Substitutions in a Minibinder Against a Histidine Phosphatase Family Protein

The target is a histidine phosphatase family protein from Bacteroidota.

Target sequence: MERKLFIIRHGKSSWDHQGLDDIDRPLAERGIQNAEEMSKRLANEGLIPELLLSSPASRALNTALIMARFWRLKPMALQIHESLYDAYISDIEKVVSGVSSNVHSLAIFGHNPSWTAYANQFLSDPLDNLPTAGVVVVTLKSESWNGIGRGHVKEIHVDYPKRRRY

Starting binder sequence: MTELEKLNAEFKIDDPISERLRNIIKKLEKLKKKAEEEGEDGEEEVEILDELIELYNEWFREYLKEVEAER

Computed backbone of the complex, before any changes:
Amino acid sequence: MERKLFIIRHGKSSWDHQGLDDIDRPLAERGIQNAEEMSKRLANEGLIPELLLSSPASRALNTALIMARFWRLKPMALQIHESLYDAYISDIEKVVSGVSSNVHSLAIFGHNPSWTAYANQFLSDPLDNLPTAGVVVVTLKSESWNGIGRGHVKEIHVDYPKRRRY
Amino acid sequence: MTELEKLNAEFKIDDPISERLRNIIKKLEKLKKKAEEEGEDGEEEVEILDELIELYNEWFREYLKEVEAER
């Protein structure tokens, strides 16, 4: 069965708010613009997930909501998963493995370094760094979300705001 | 009356998603108030924060409607 996993790093966040806890830092204007642009690029490729799992961090939720708005997703398509904030790869794997097999396209929104590290588990050519608002879409052949890995990969799509265009 | 205050009066939903969204919106509103106190120096920040607050309130309203309908 074909499944698509969207690994999305949050957009650029603001550092301009003294006294604000890290989890509450909002997107910067550039981060808002980049999330909008990347949602448009994905939709133009026919790449729209049906379920969105986000870190509780404001910057990740901002990014997920901007994209969900453009994709016209229903509110219940978004879930917040506490373990995606300050996540190890094992936290990401646990969250993904718990997704119902009825879901065929899944996006996760979170943070480096674990987002880059998690994406690299699927890539033959690893990334040095998944940029803010960067996206890796992994097309998989698998019966479920449990135990997905490199052996299930059919196709990889990588994009990000400053990607060179020929 | 802020949009969040209207939503809280209209909907009595206390799930974890609602609590996180209320928290985020309140903090953005506080940052906006601080930026407004800067006068012209804060205008660009007010516009950015307004955009984020509107994004959250629009989504939160639709979320609350859907949760209410499922009850």

Every structure and every effect on binding described here is predicted by computation, not measured.

With leucine 31 changed to tyrosine, the binder is predicted to underperform the starting design. Leu31, in the binder's second helix, rests against target His17. Tyrosine keeps that contact and adds a hydrogen bond to the backbone of target Gln18, so the contacts do not explain the decline. The starting sequence remains the working design.

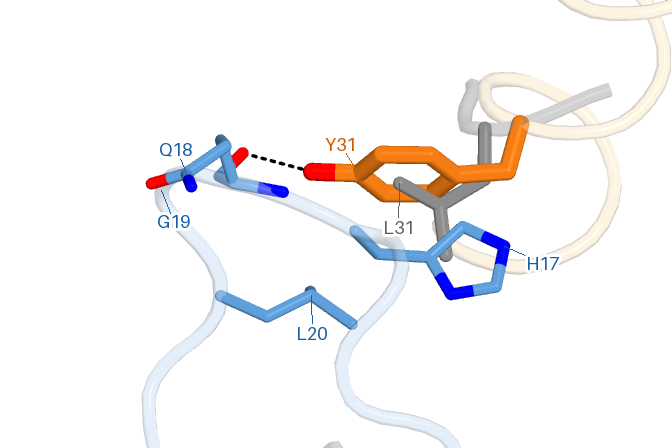
Leucine 31 to tyrosine near target His17, Gln18 and Leu20, with the old side chain gray, the new one orange and target residues blue. In every panel, a dashed line is a polar contact in that particular model; a bond that most other predictions lack is treated as absent in the text.

For glutamate 47 to lysine, the prediction is that binding improves. Neither side chain at this third-helix position makes steady contact with the target. The charge reversal may ease repulsion between an acidic stretch of the binder and target Glu29 and Glu36, although this is only an inference. Lys47 enters the working design.

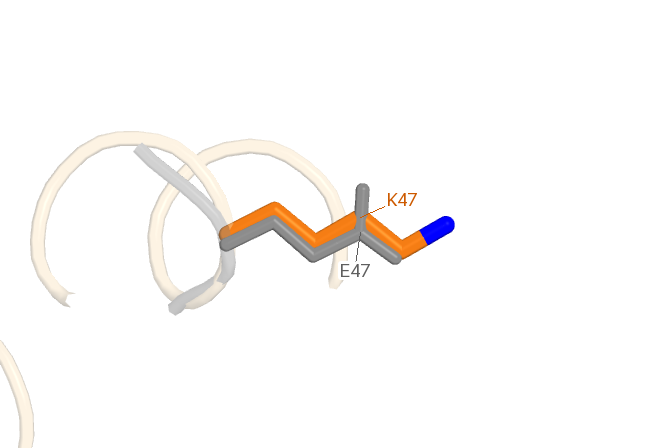
Glutamate 47 to lysine, with no target residue close enough to be drawn.

Introduced together, arginine 20 to alanine and glutamate 62 to glutamine greatly loosen predicted binding. Binder Arg20 forms a salt bridge with target Asp24, hydrogen bonds to the backbone of target Ile23 and Pro56, and lies against target Ile80. Alanine retains only a faint contact with Ile80, while binder Gln62 settles more closely against target Pro75. Losing the arginine's network is the likelier cause, but the pairing prevents a firm assignment. Neither substitution is kept.

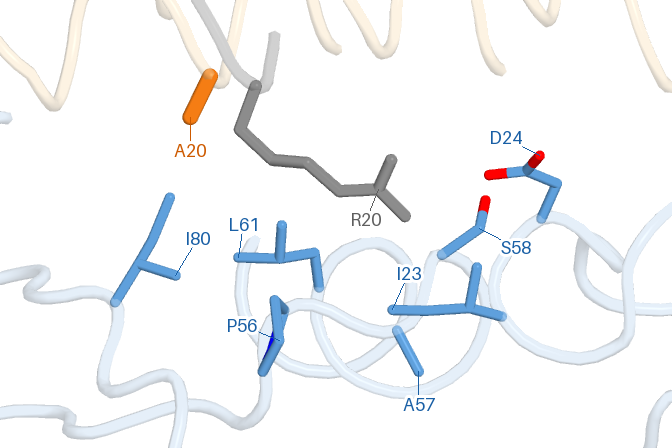
Arginine 20 to alanine, shown with target Ile23, Asp24, Pro56 and Ile80.

Carrying isoleucine 17 to threonine, the modelled complex appears less stable than that of the working design. Both side chains lie against Ile80 on a target strand. Threonine is smaller and brings a hydroxyl group, so it is probably a poorer partner for this nonpolar surface. The binder keeps Ile17.

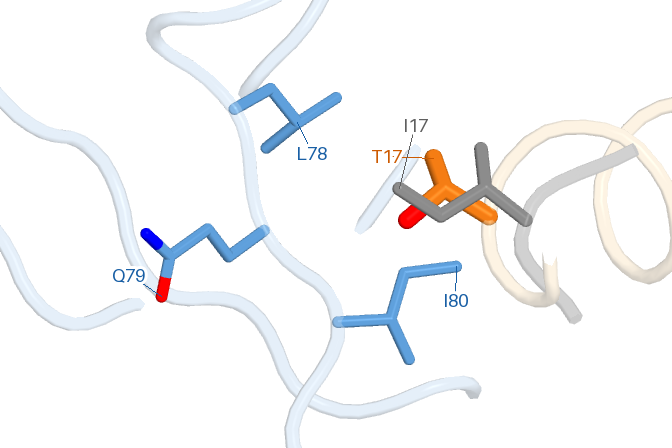
Isoleucine 17 to threonine, beside target Leu78, Gln79 and Ile80.

Leucine 28 to isoleucine, combined with glutamate 66 to aspartate, is a probable impairment in the prediction. Binder residue 28 loses its contact with target Pro26, and the shorter Asp66 leaves target Met76 and only grazes Lys74 and Pro75. Binder Tyr56 also loses hydrogen bonds to target Ser58 and Asn62. New contacts, including a salt bridge from binder Glu58 to target Arg69, apparently do not compensate. The two effects cannot be separated, and both substitutions are dropped.

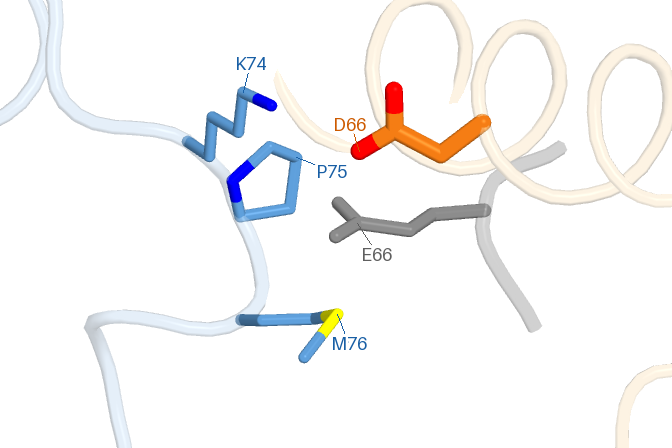
Glutamate 66 to aspartate, near target Lys74, Pro75 and Met76.

With glutamate 66 to methionine applied alone, binding is expected to be reduced. Methionine lies against target Met76 just as glutamate does. Elsewhere, however, binder Ile17 and Arg20 lose contact with target Ile80, and binder Tyr63 with target Pro75. These losses may outweigh the contacts gained, among them a hydrogen bond from Arg20 to target Ser58. Glu66 stays.

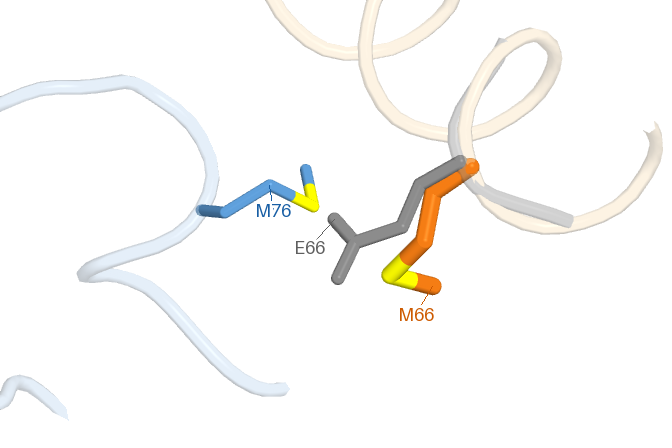
Glutamate 66 to methionine beside target Met76, with the old binder laid onto the new pose.

With isoleucine 24 changed to leucine, the binder falls short of the working design in the prediction. Binder Ile24 only brushes target Pro56, Ser58 and Leu61, whereas leucine presses against target Asp24 and Ser58. Again the contacts with target Ile80 disappear, as does the one between binder Tyr63 and target Pro75. The differently branched side chain may improve its own fit at the expense of others, and it is not retained.

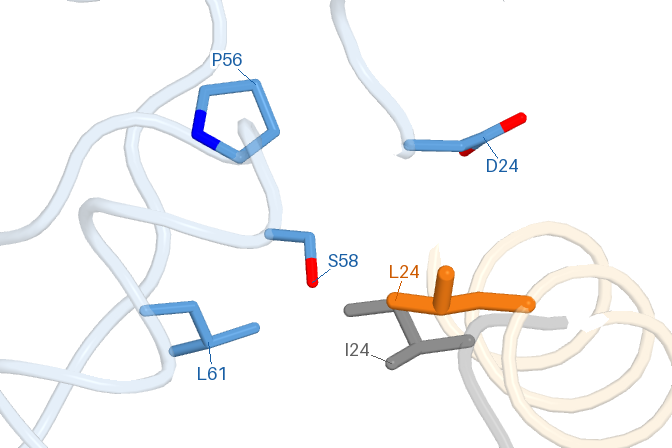
Isoleucine 24 to leucine, among target Asp24, Pro56, Ser58 and Leu61.

For glutamate 62 to asparagine, predicted binding holds steady. Either side chain makes only glancing contact with target Pro75, so this third-helix position appears to need neither the charge nor the extra length. The working design keeps Glu62.

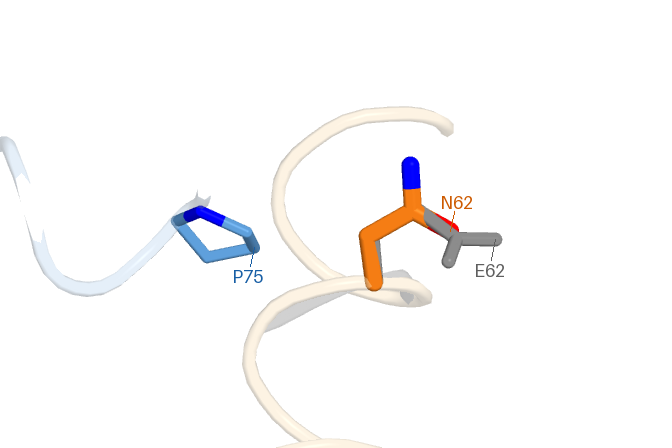
Glutamate 62 to asparagine, next to target Pro75.

Placed in the working design, glutamate 45 to leucine sharply weakens predicted binding. Binder Glu45 hydrogen bonds to His17 in a target loop. Leucine cannot form that bond and finds no steady contact in its place. The lost polar pairing plausibly contributes, although it may not account for so large an effect. Glu45 is retained.

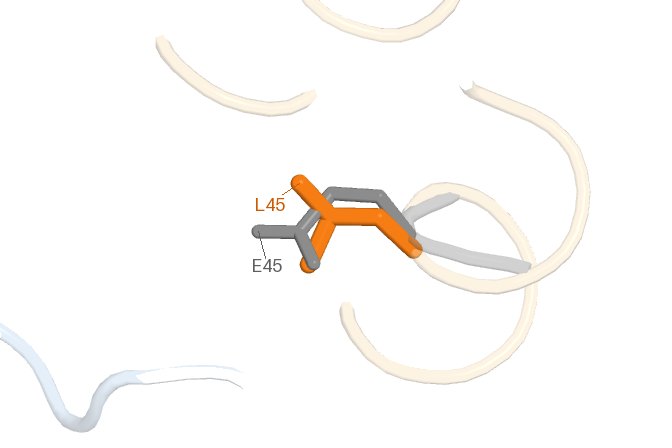
Glutamate 45 to leucine, with the old binder laid onto the new pose and no target residue close enough to be drawn.

Carrying lysine 27 to arginine, the computed complex appears far less stable than that of the working design. Both binder residues lie against target Asp24 and form a salt bridge with it, so the contacts offer no explanation. Preserving a charge and its partner does not guarantee an equivalent design, and Lys27 stays.

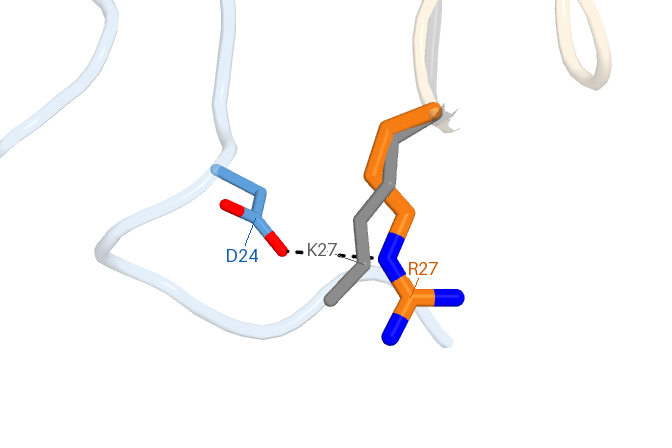
Lysine 27 to arginine, beside target Asp24.

Leucine 21 to phenylalanine, together with tryptophan 59 to phenylalanine, is predicted to be an improvement. Binder Leu21 has no steady target contact, but Phe21 reaches target Leu65. On the third helix, Phe59 gives up the tryptophan's contacts with target Ala68 and Lys74 while keeping Leu65, Pro75 and Leu78. Rings approaching Leu65 from both helices may cover this hydrophobic patch better, though neither substitution can be credited alone. Both are carried forward.

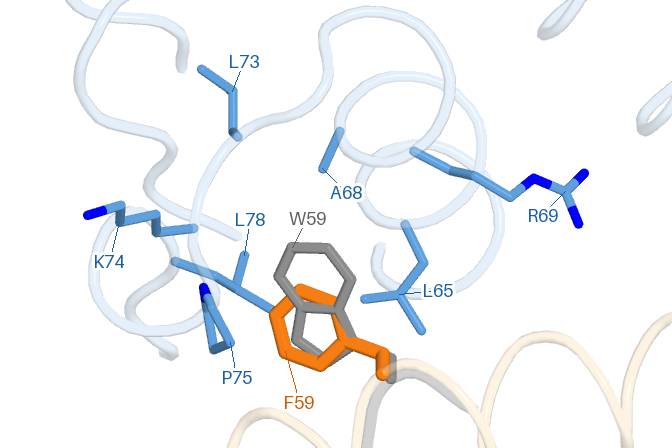
Tryptophan 59 to phenylalanine, shown with target Leu65, Ala68, Lys74, Pro75 and Leu78.

With tyrosine 56 to asparagine applied, binding is expected to be enhanced. Binder Tyr56 lies against target Leu61, Asn62 and Leu65 and hydrogen bonds to Ser58 and Asn62. Asparagine keeps only hydrogen bonding to Asn62, but other binder residues make new contacts: Leu31 with target Pro26, Leu52 with target Leu27, and Leu55 with target Asn62. The smaller side chain may let the helices settle more closely while still supplying a polar partner. Asn56 joins the working design.

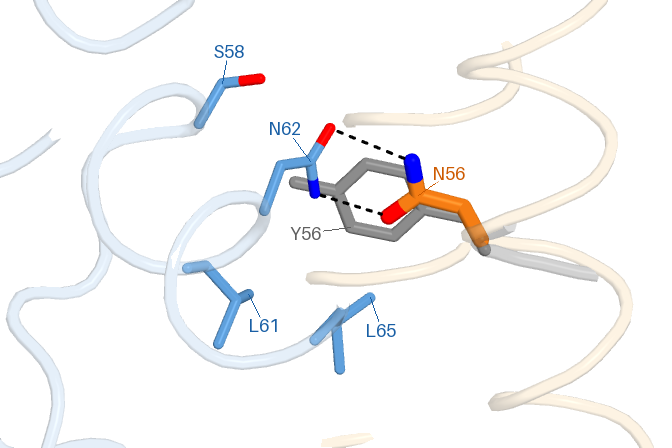
Tyrosine 56 to asparagine, among target Ser58, Leu61, Asn62 and Leu65.

With leucine 52 changed to alanine, the binder is predicted to do worse than the working design. Leu52 fits against target Leu27 and Ile32, whereas alanine scarcely reaches target Pro26. The binder shifts, gaining contacts with target Leu61 and Leu78 while its Leu31 loses target His17 and Pro26. The leucine's nonpolar bulk probably helps hold the binder in position, and it is kept.

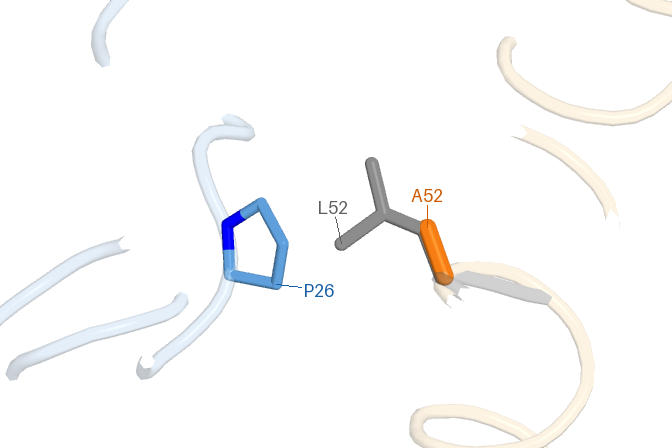
Leucine 52 to alanine near target Pro26, with the old binder laid onto the new pose.

For isoleucine 48 to threonine, computed binding is essentially unchanged. Both side chains lie against target Glu29, and threonine adds a hydrogen bond to it. The hydrogen bond between binder Glu45 and target His17, which the working design now lacks, also returns. A charged neighbor may make the hydroxyl acceptable here, but there is no net gain and Ile48 remains.

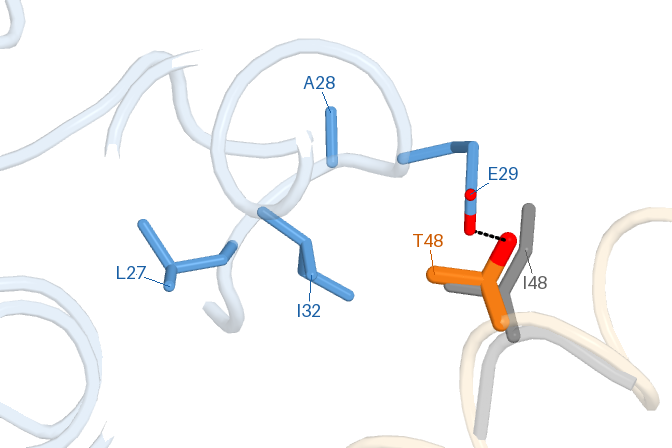
Isoleucine 48 to threonine, shown with target Leu27, Glu29 and Ile32.

Introduced into the working design, leucine 31 to phenylalanine preserves predicted binding. The ring keeps the contact with target His17 and exchanges target Pro26 for Leu20, which seems an even trade. The earlier decline with tyrosine could reflect its hydroxyl, but the binder has since changed at other positions. Leu31 stays.

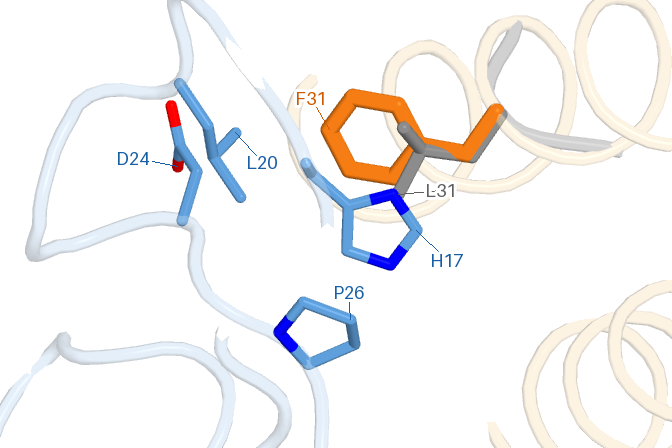
Leucine 31 to phenylalanine, among target His17, Leu20, Asp24 and Pro26.

Carrying phenylalanine 59 to tyrosine, the modelled complex appears as stable as that of the working design. Either ring sits against target Leu65, Pro75 and Leu78, and tyrosine adds a hydrogen bond to the Pro75 backbone. That bond may merely repay the cost of removing the hydroxyl from water. Phe59 is retained.

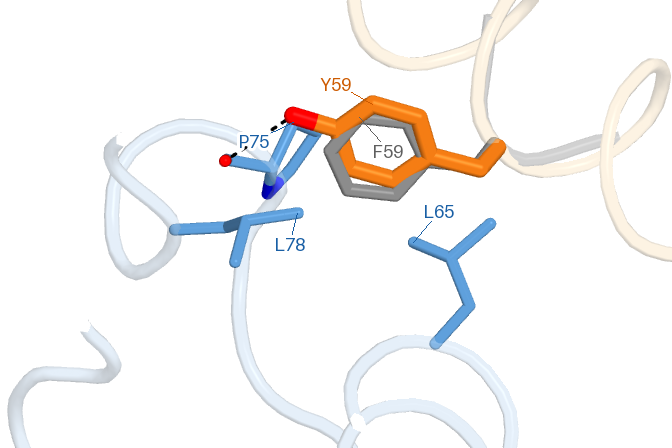
Phenylalanine 59 to tyrosine, against target Leu65, Pro75 and Leu78.

The best design overall combines leucine 21 to phenylalanine, glutamate 47 to lysine, tyrosine 56 to asparagine and tryptophan 59 to phenylalanine. Its predicted binding is far better than that of the starting design, and its interface is modelled with confidence.

Final binder sequence: MTELEKLNAEFKIDDPISERFRNIIKKLEKLKKKAEEEGEDGEEEVKILDELIELNNEFFREYLKEVEAER

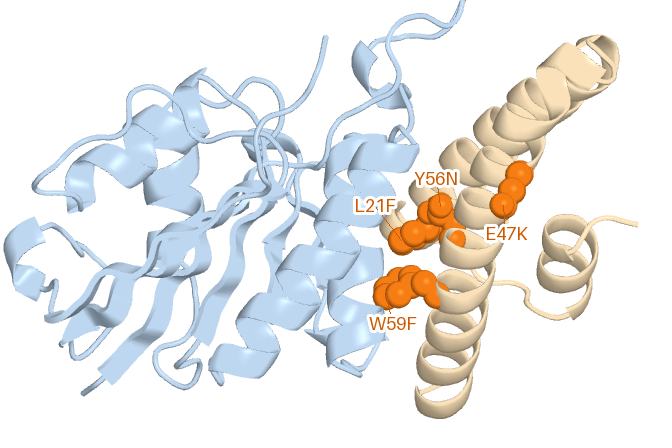
The whole final complex, with the target pale blue, the binder pale orange and the side chains that differ from the start as orange spheres.

Against this target, the predictions favor nonpolar side chains over its hydrophobic patches. Binder Ile17 covers target Ile80, Leu52 covers Leu27 and Ile32, and Leu55 covers Leu65 and Ile66. Phenylalanines at binder positions 21 and 59, favored as a pair, span target Leu61, Leu65, Pro75 and Leu78, with tyrosine equally acceptable at 59. Binder position 31 takes leucine or phenylalanine beside target His17.

The favored polar residues are Arg20 and Lys27 facing target Asp24, and the compact Asn56 facing target Asn62. Lysine is preferred to glutamate at binder position 47, even without direct contact, while positions 48 and 62 tolerate threonine and asparagine, respectively.

The predictions argue against shrinking binder Ile17 or Leu52, placing tyrosine at 31 or leucine at 24, and replacing Glu45 or Glu66 with a nonpolar residue. They also disfavor arginine at 27 and, probably, the removal of Arg20. An added hydrogen bond does not by itself improve predicted binding, and a smaller side chain can help when its neighbors fit better as a result.